# Reshaping a minibinder's interface with a RelE/ParE toxin

The starting design was an 84-residue minibinder that rested a helix, a loop and parts of two strands against its target, a RelE/ParE family toxin from a *Selenomonas* type II toxin-antitoxin system.

Target: MDIVYKNKNVESVCVDYRVAKRRYNSKIAEKLFAALELIRNAESIKDVALYPPFHFHALKGDWNGFFAIDLGRRLGYRLIVRPKRGGNYVTAAEVFSASAVEIIVIQIEEVSNHYE

Starting design: NDADLEEEVVAEAGESGGFIVKDIVLRTSKKDGFVKKASAKVVDLKTGKTYTVTKNLNMPLSESSLPTIRMILVLAVKRRIRRQ

Computed backbone of the complex, before any changes:
Amino acid sequence: MDIVYKNKNVESVCVDYRVAKRRYNSKIAEKLFAALELIRNAESIKDVALYPPFHFHALKGDWNGFFAIDLGRRLGYRLIVRPKRGGNYVTAAEVFSASAVEIIVIQIEEVSNHYE
Amino acid sequence: NDADLEEEVVAEAGESGGFIVKDIVLRTSKKDGFVKKASAKVVDLKTGKTYTVTKNLNMPLSESSLPTIRMILVLAVKRRIRRQ
């Protein structure tokens, strides 16, 4: 998939391993970079959604239209993402349908230790 | 550059959708310890033929690396089969 970033702060964490380690720790940075490498090698959001270790799921409430990837169940961190198609954000219905194979861009929103 | 890479052979096998991925070899950078290449033998269960799949990578080596790398190799094999 093509990876895009919400802003330069998110980008710096995701492209520089030393920044990720300093901001979080070595275990979270390892999980983050492994997740990003899998995402980069995925053809569409379908591959991401079907990868069981990610526990990929839609968020609710104020985060409606955002999705979470687990960065380790005991670590308490998640990668928050927004899949895109043709420059537009997509719905959970589109992501969990046959249309998933057409969703080839993913925006990284944040690395979060908060649950909503 | 291959000259700066260390090699580790992982004797793991797994079946995926009509093929087997086995004998995964990881190559890591001596400078930063990142996995730079991964290769594996693939056995096509329909034909019995064996071939090699290789991917360029850039990720740290950790306990979670092998499952991630195996999945990346599986995805590469699925893409190759779809293109035939």

All structures and outcomes here were computed, and none was tested by experiment.

The binder's loop, from L57 to S62, lay over target Y17, E30, F33, A34 and E37. Its helix ran from target K31 past L38 and N41 to the acidic E43 and D47. Each variant edited the baseline, the best binder so far, and its edits were kept only if the calculation favored them.

## The helix over target A34, L38 and N41

F34Q/L75F replaced a ring lying against target Y17 and F33, and a leucine beside target D47. The calculation disfavored it. F75 also reached target L38, N41 and A42, but Q34 only grazed Y17, so lost aromatic packing may have outweighed the added contact.

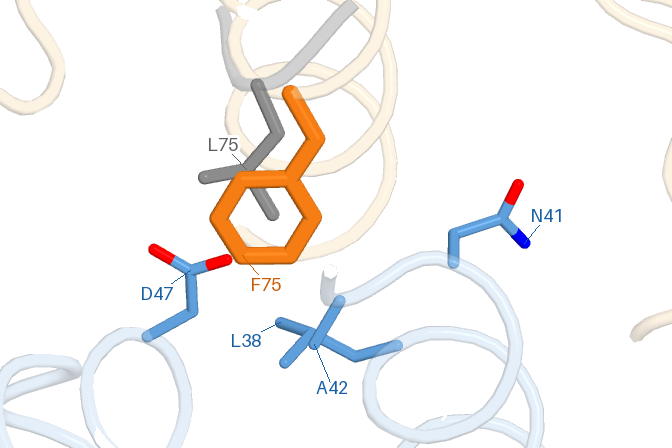
L75F is shown with target L38, N41, A42 and D47, the old side chain gray, the new orange and the target blue. Throughout, dashed lines are the polar contacts of just the one model drawn; the description keeps to bonds found in a majority of the models.

M59V/T68A shortened two residues touching target A34, with M59 also meeting E37 and T68 meeting L38. The modelled interface improved, and this became the baseline. V59 kept target E37, the A68 backbone hydrogen-bonded to target Y51, and binder S64 bonded to target K31. The helix may have settled more comfortably, though neither edit was tested alone.

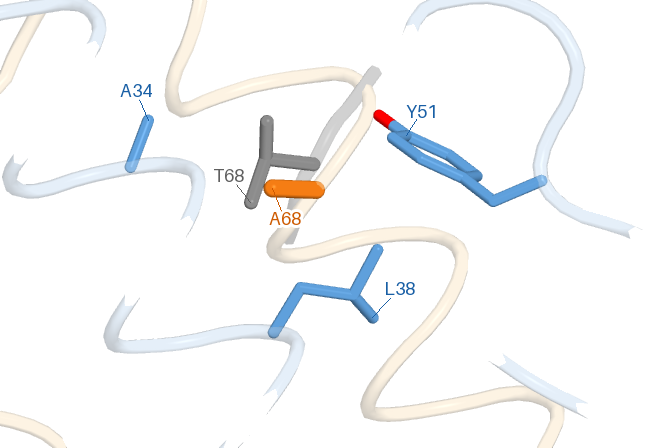
T68A is shown with target A34, L38 and Y51.

F34W/A68G/I72N/R82K changed the partners of target Y17, Y51 and E43, along with I72, which nestled among target E37, L38 and N41. The predicted loss was large. N72 hydrogen-bonded to N41 but left E37, while W34 added target F33 and K82 kept the E43 salt bridge. Poorer packing at 72 and a helix-loosening glycine were plausible causes.

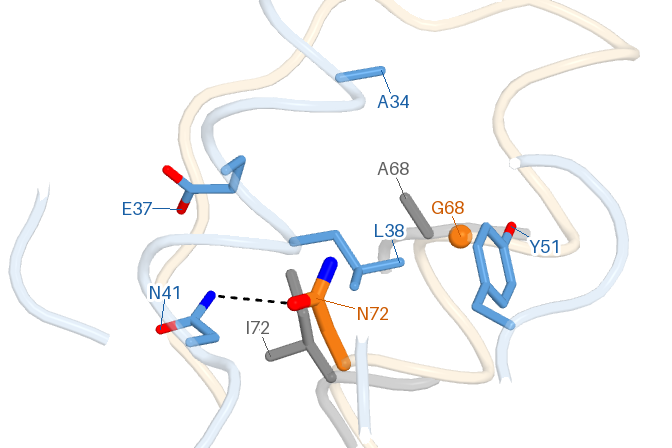
I72N and A68G appear with target A34, E37, L38, N41 and Y51.

V59M/A68I enlarged the valine on target E37 and the alanine bonded to target Y51. The prediction hardly moved, so the baseline stayed. I68 touched target A34, L38, Y51 and F54, while binder S64 lost its hydrogen bond. This variant differed from the start only at 68, suggesting that replacing threonine with a nonpolar side chain mattered more than shrinking it.

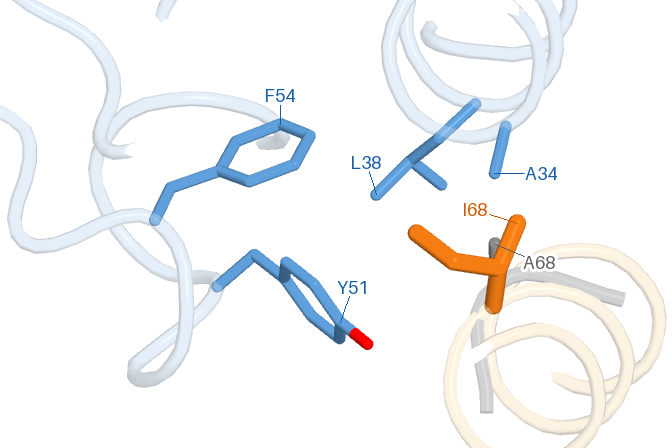
A68I appears with target A34, L38, Y51 and F54.

## The loop and helix around target E37

L57F/V59F/S64E/I72L altered three residues touching target E37 and the serine bonded to target K31. A weaker binder was expected. L72 kept isoleucine's partners, but F57 made no lasting contact and binder N58 lost its backbone bond to E37. Despite new salt bridges, the two rings may have displaced the loop.

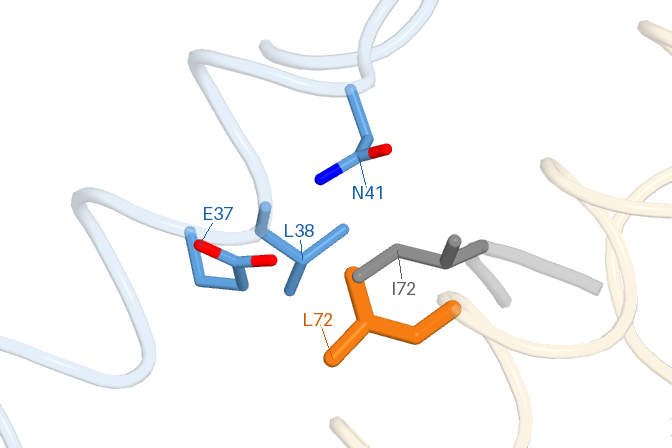
I72L is drawn with target E37, L38 and N41.

In F34M/N58Y/V59E/R82M, the outgoing residues touched target Y17, E37 and E43. The modelled interface deteriorated sharply. Y58 gained a hydrogen bond to the target Y17 backbone, but M82 gave up the E43 salt bridge and E59 lay against target E37. Both charge changes probably suited this acidic surface poorly.

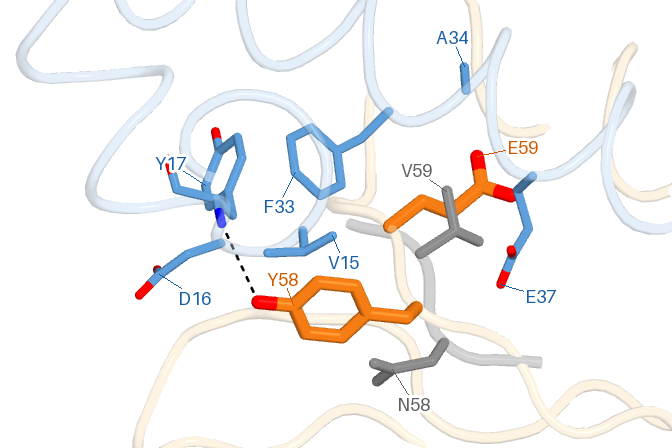
N58Y and V59E are drawn with target Y17, F33, A34 and E37.

P60R/I72V replaced the proline against target Y17 and F33 and trimmed the isoleucine over target L38. It was strongly disfavored by the calculation. R60 formed a salt bridge with target E30, but V72 no longer reached E37, and binder N58 lost its backbone bond. Charge pairing apparently could not make up for lost packing and rigidity.

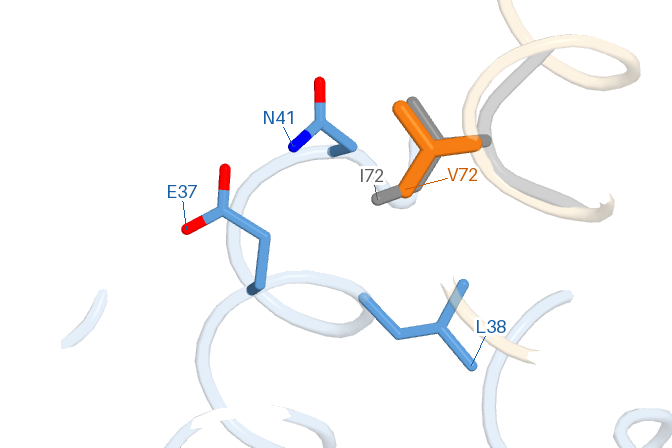
I72V is shown with target E37, L38 and N41.

L57E/N58R/M71E/I72L changed three partners of target E37 and the methionine on target L38 and Y51. A much weaker binder was predicted. E57 scarcely met E37, and binder A68 lost its bond to Y51, although E71 and L72 kept their neighbors. The acidic target may have repelled the new glutamates.

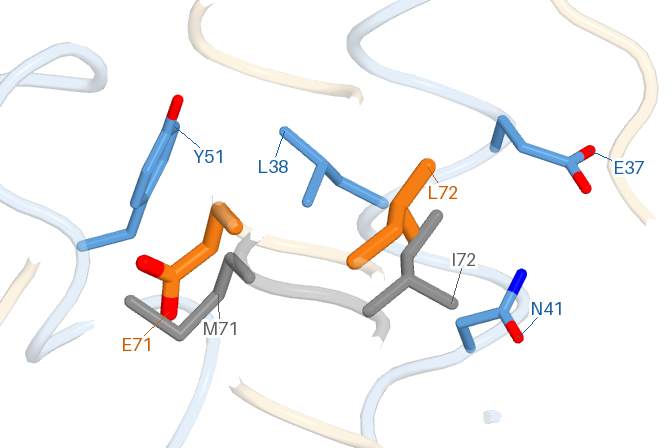
I72L and M71E appear with target E37, L38, N41 and Y51.

L57R/R82Y exchanged the leucine on target E37 and the arginine paired with target E43. This brought a large predicted loss. R57 formed a salt bridge with E37 and bonded to target N41, but binder K55, N58 and S64 lost hydrogen bonds, and Y82 found no stable partner. The new bonds seemingly came at the expense of existing ones.

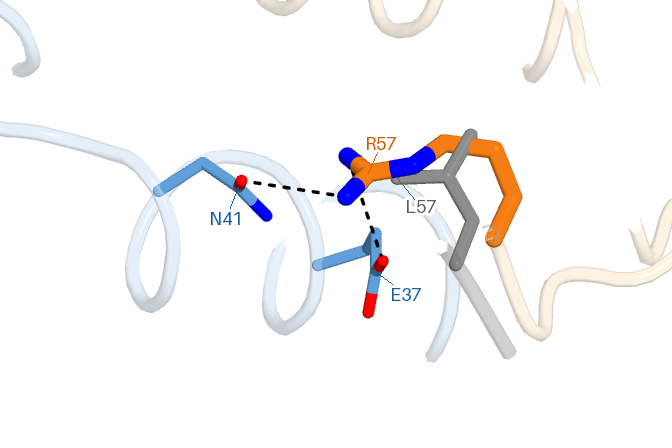
L57R is drawn with target E37 and N41.

## The helix from target K31 to D47

L57F/S62Q/S64E/L75M edited the partners of target E37, E30, K31 and D47, respectively. The calculation heavily disfavored it. E64 paired with K31 and M75 added target N41 and A42, while F57 only brushed E37. Weaker packing at 57 may have contributed, but the contacts did not explain so large a loss.

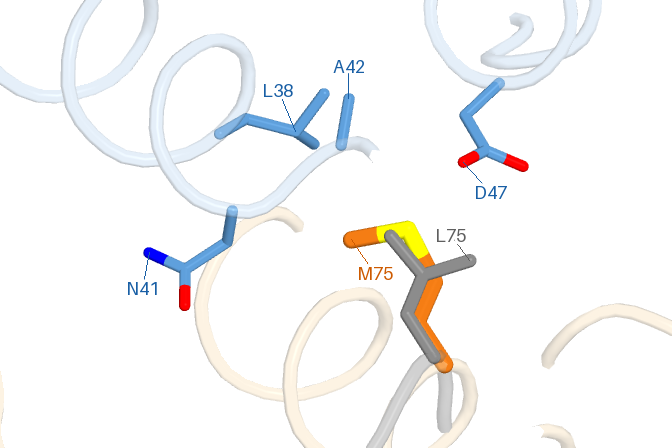
L75M is shown with target L38, N41, A42 and D47.

A68G/I72H replaced the alanine bonded to target Y51 and the isoleucine amid target E37, L38 and N41. The modelled interface deteriorated greatly. Both positions kept those partners, yet binder L57, S62 and S64 lost interactions. Glycine's flexibility or histidine's flat, polar ring could have shifted the fit.

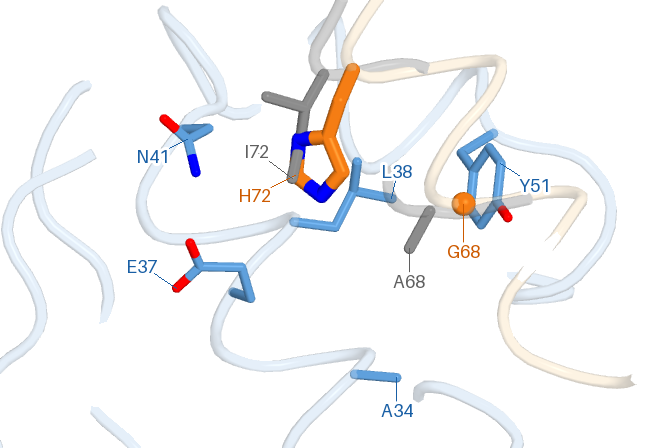
I72H and A68G appear with target A34, E37, L38, N41 and Y51.

S64A/P67D/I72P/L75I ran along the helix, through residues touching target K31, Y51, L38 and D47. The variant was expected to bind far more weakly. D67 bonded to Y51 and I75 added target E43, but P72 retained only target N41. Proline lacks a backbone amide hydrogen and probably distorted the middle of the helix.

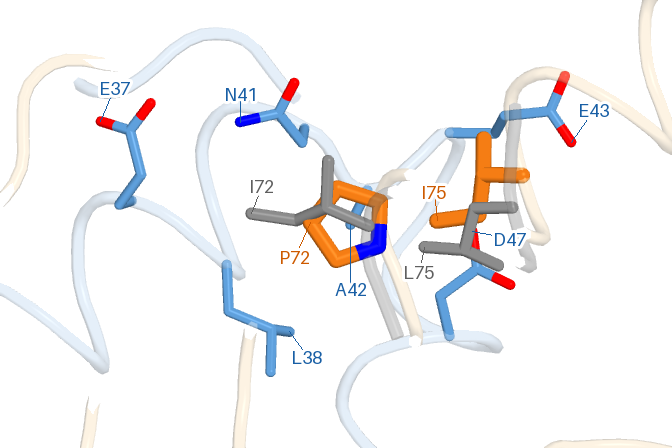
L75I and I72P are drawn with target E37, L38, N41, E43 and D47.

V59Q/I72G replaced two branched side chains that met target E37. The predicted loss was severe. The binder could not be placed reliably, leaving no contacts to interpret. Glycine plausibly both emptied the site at 72 and destabilized the helix.

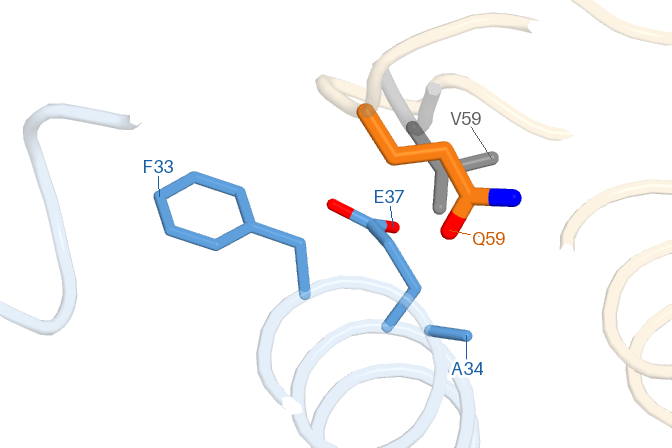
V59Q is shown with target F33, A34 and E37.

S65L/I72N changed a serine that skimmed target A34 and the isoleucine over target L38. The calculation strongly disfavored the pair. L65 spread across target E30, K31 and A34, while N72 traded its packing for a hydrogen bond to target N41. That bond was likely a poor substitute for buried nonpolar surface.

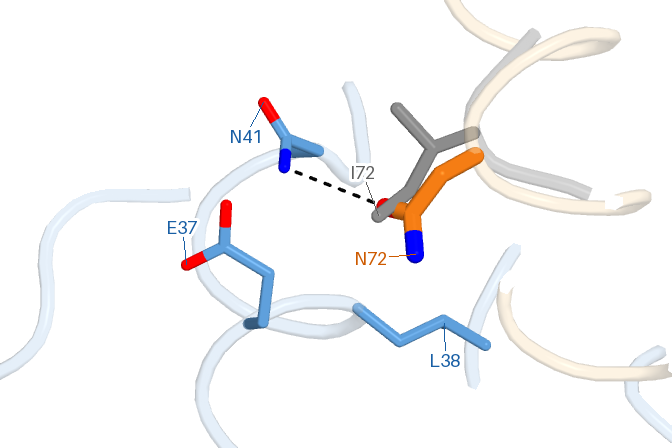
I72N appears with target E37, L38 and N41.

## The loop and the helix end near target E43

V43L/N58D/S64A/R79K edited a valine without lasting target contact and three residues hydrogen-bonded to target E37, K31 and N41. The modelled interface was about as good as before, and the edits were dropped. D58 kept the backbone bond to E37, A64 still touched K31, and K79 stayed against target E43. The hydrogen bonds from binder 64 and 79 thus seemed dispensable.

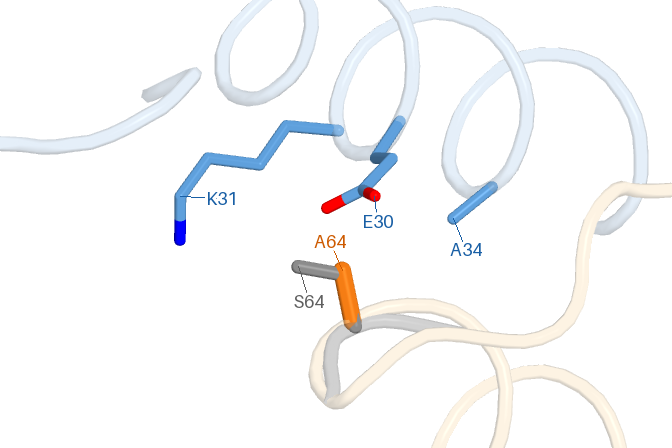
S64A is drawn with target E30, K31 and A34.

V59P/P60V/I72N/R79Q moved the proline within the loop over target Y17, F33 and E37, and changed two helix partners of target N41. A far weaker binder was expected. No dependable arrangement of the complex emerged, so a reshaped loop and lost packing at 72 remained only possible explanations.

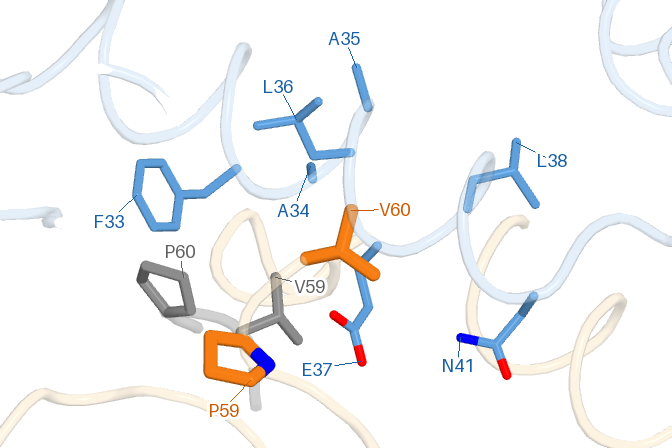
P60V and V59P, laid onto the baseline's pose, appear with target F33, A34, E37 and L38.

V59R/P60K put positive charges in place of the valine on target E37 and the proline on target Y17 and F33. The modelled interface deteriorated. R59 bonded to target Y5 and the C14 backbone but approached target R40, while K60 lost F33 and binder S62 and S64 lost their contacts. Charge repulsion and a looser loop may both have contributed.

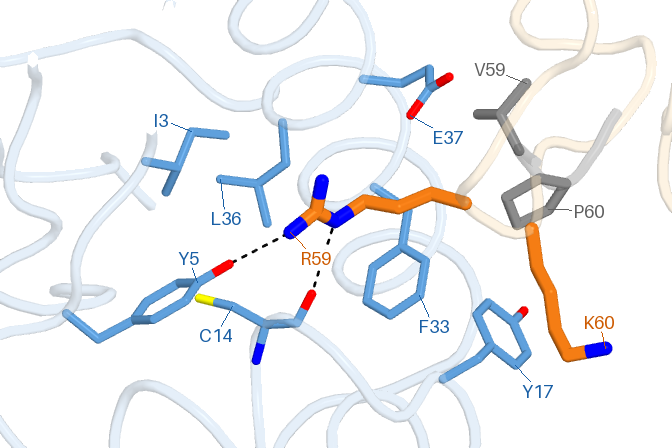
V59R and P60K are shown with target Y5, C14, Y17, F33 and E37.

## The helix beside target D47 and Y51

V53A/S65A/M71R/R79K changed a valine with no regular target partner, the serine near target A34, the methionine on L38 and Y51, and the arginine by N41 and E43. It gave a predicted gain and became the baseline. R71 kept methionine's packing and added a hydrogen bond to the target L50 backbone, while the other edits added no contacts. That bond was the likeliest reason, although M71R was never tested alone.

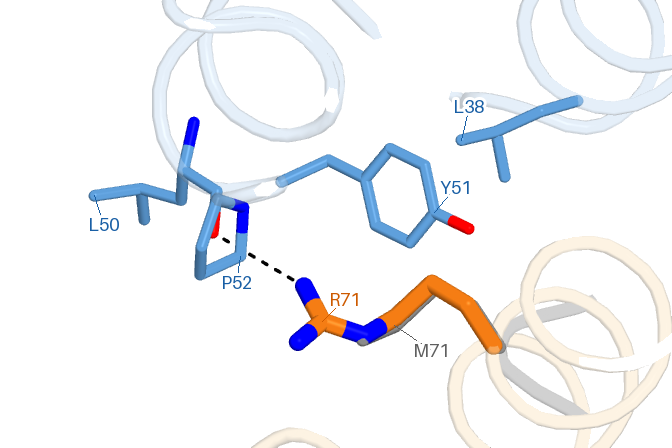
M71R appears with target L38, L50, Y51 and P52.

K78R/R80E replaced two helix residues that had no persistent contact with the target. The calculation showed no clear preference, and the baseline stood. R78 formed salt bridges with target E43 and D47, while binder K79 left E43. Exposed charge pairs compete with water, which may be why these added so little.

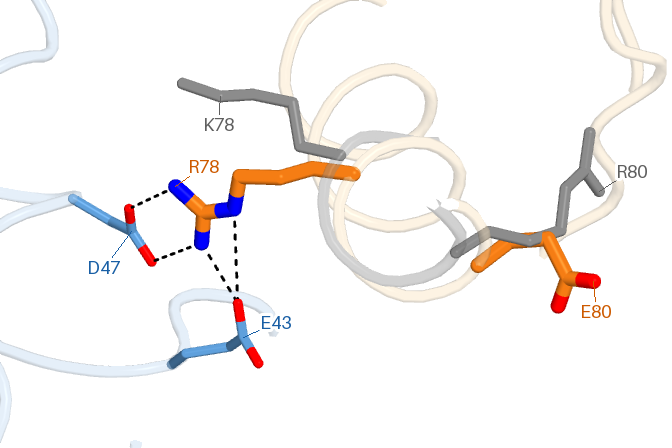
K78R and R80E are drawn with target E43 and D47.

## The whole interface

The best design carried V53A/M59V/S65A/T68A/M71R/R79K. Its interface was confidently modelled, and it was expected to be a stronger binder than the start.

Final design: NDADLEEEVVAEAGESGGFIVKDIVLRTSKKDGFVKKASAKVVDLKTGKTYTATKNLNVPLSESALPAIRRILVLAVKKRIRRQ

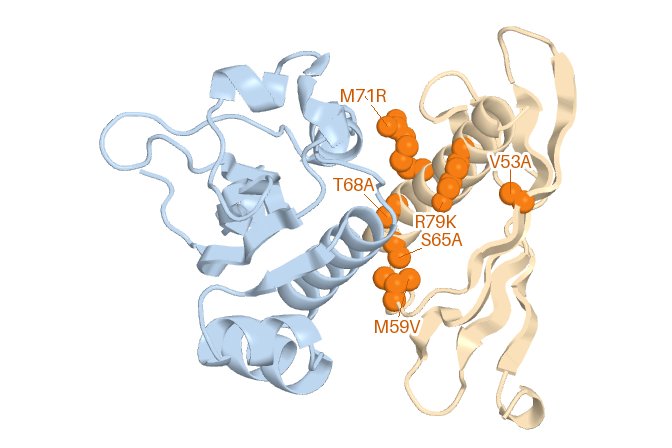
The final complex shows the target in pale blue and the binder in pale orange, with side chains changed from the start as orange spheres.

The predictions favored a nonpolar center, with isoleucine at binder 72 against target E37, L38 and N41. Every variant replacing it was disfavored, though each carried other edits too. Alanine suited binder 68, where isoleucine was also tolerated, and 71 did best with an arginine that lay across target L38 and Y51 and reached the L50 backbone.

Around this center, the predictions favored keeping binder F34 and P60 on the target's aromatic patch, aliphatic L57 and V59 and the backbone of 58 on target E37, and K55 on target N41. Farther along the helix, they favored L75 beside target D47, with basic residues at 79 and 82 facing target E43.

The edits to avoid, judging from these combinations, were glycine or proline within the helix, aromatic or charged residues at 57, charges at 59 and 60, and removal of the positive charge at 82. New contacts seldom brought a predicted gain when existing packing was given up to make them.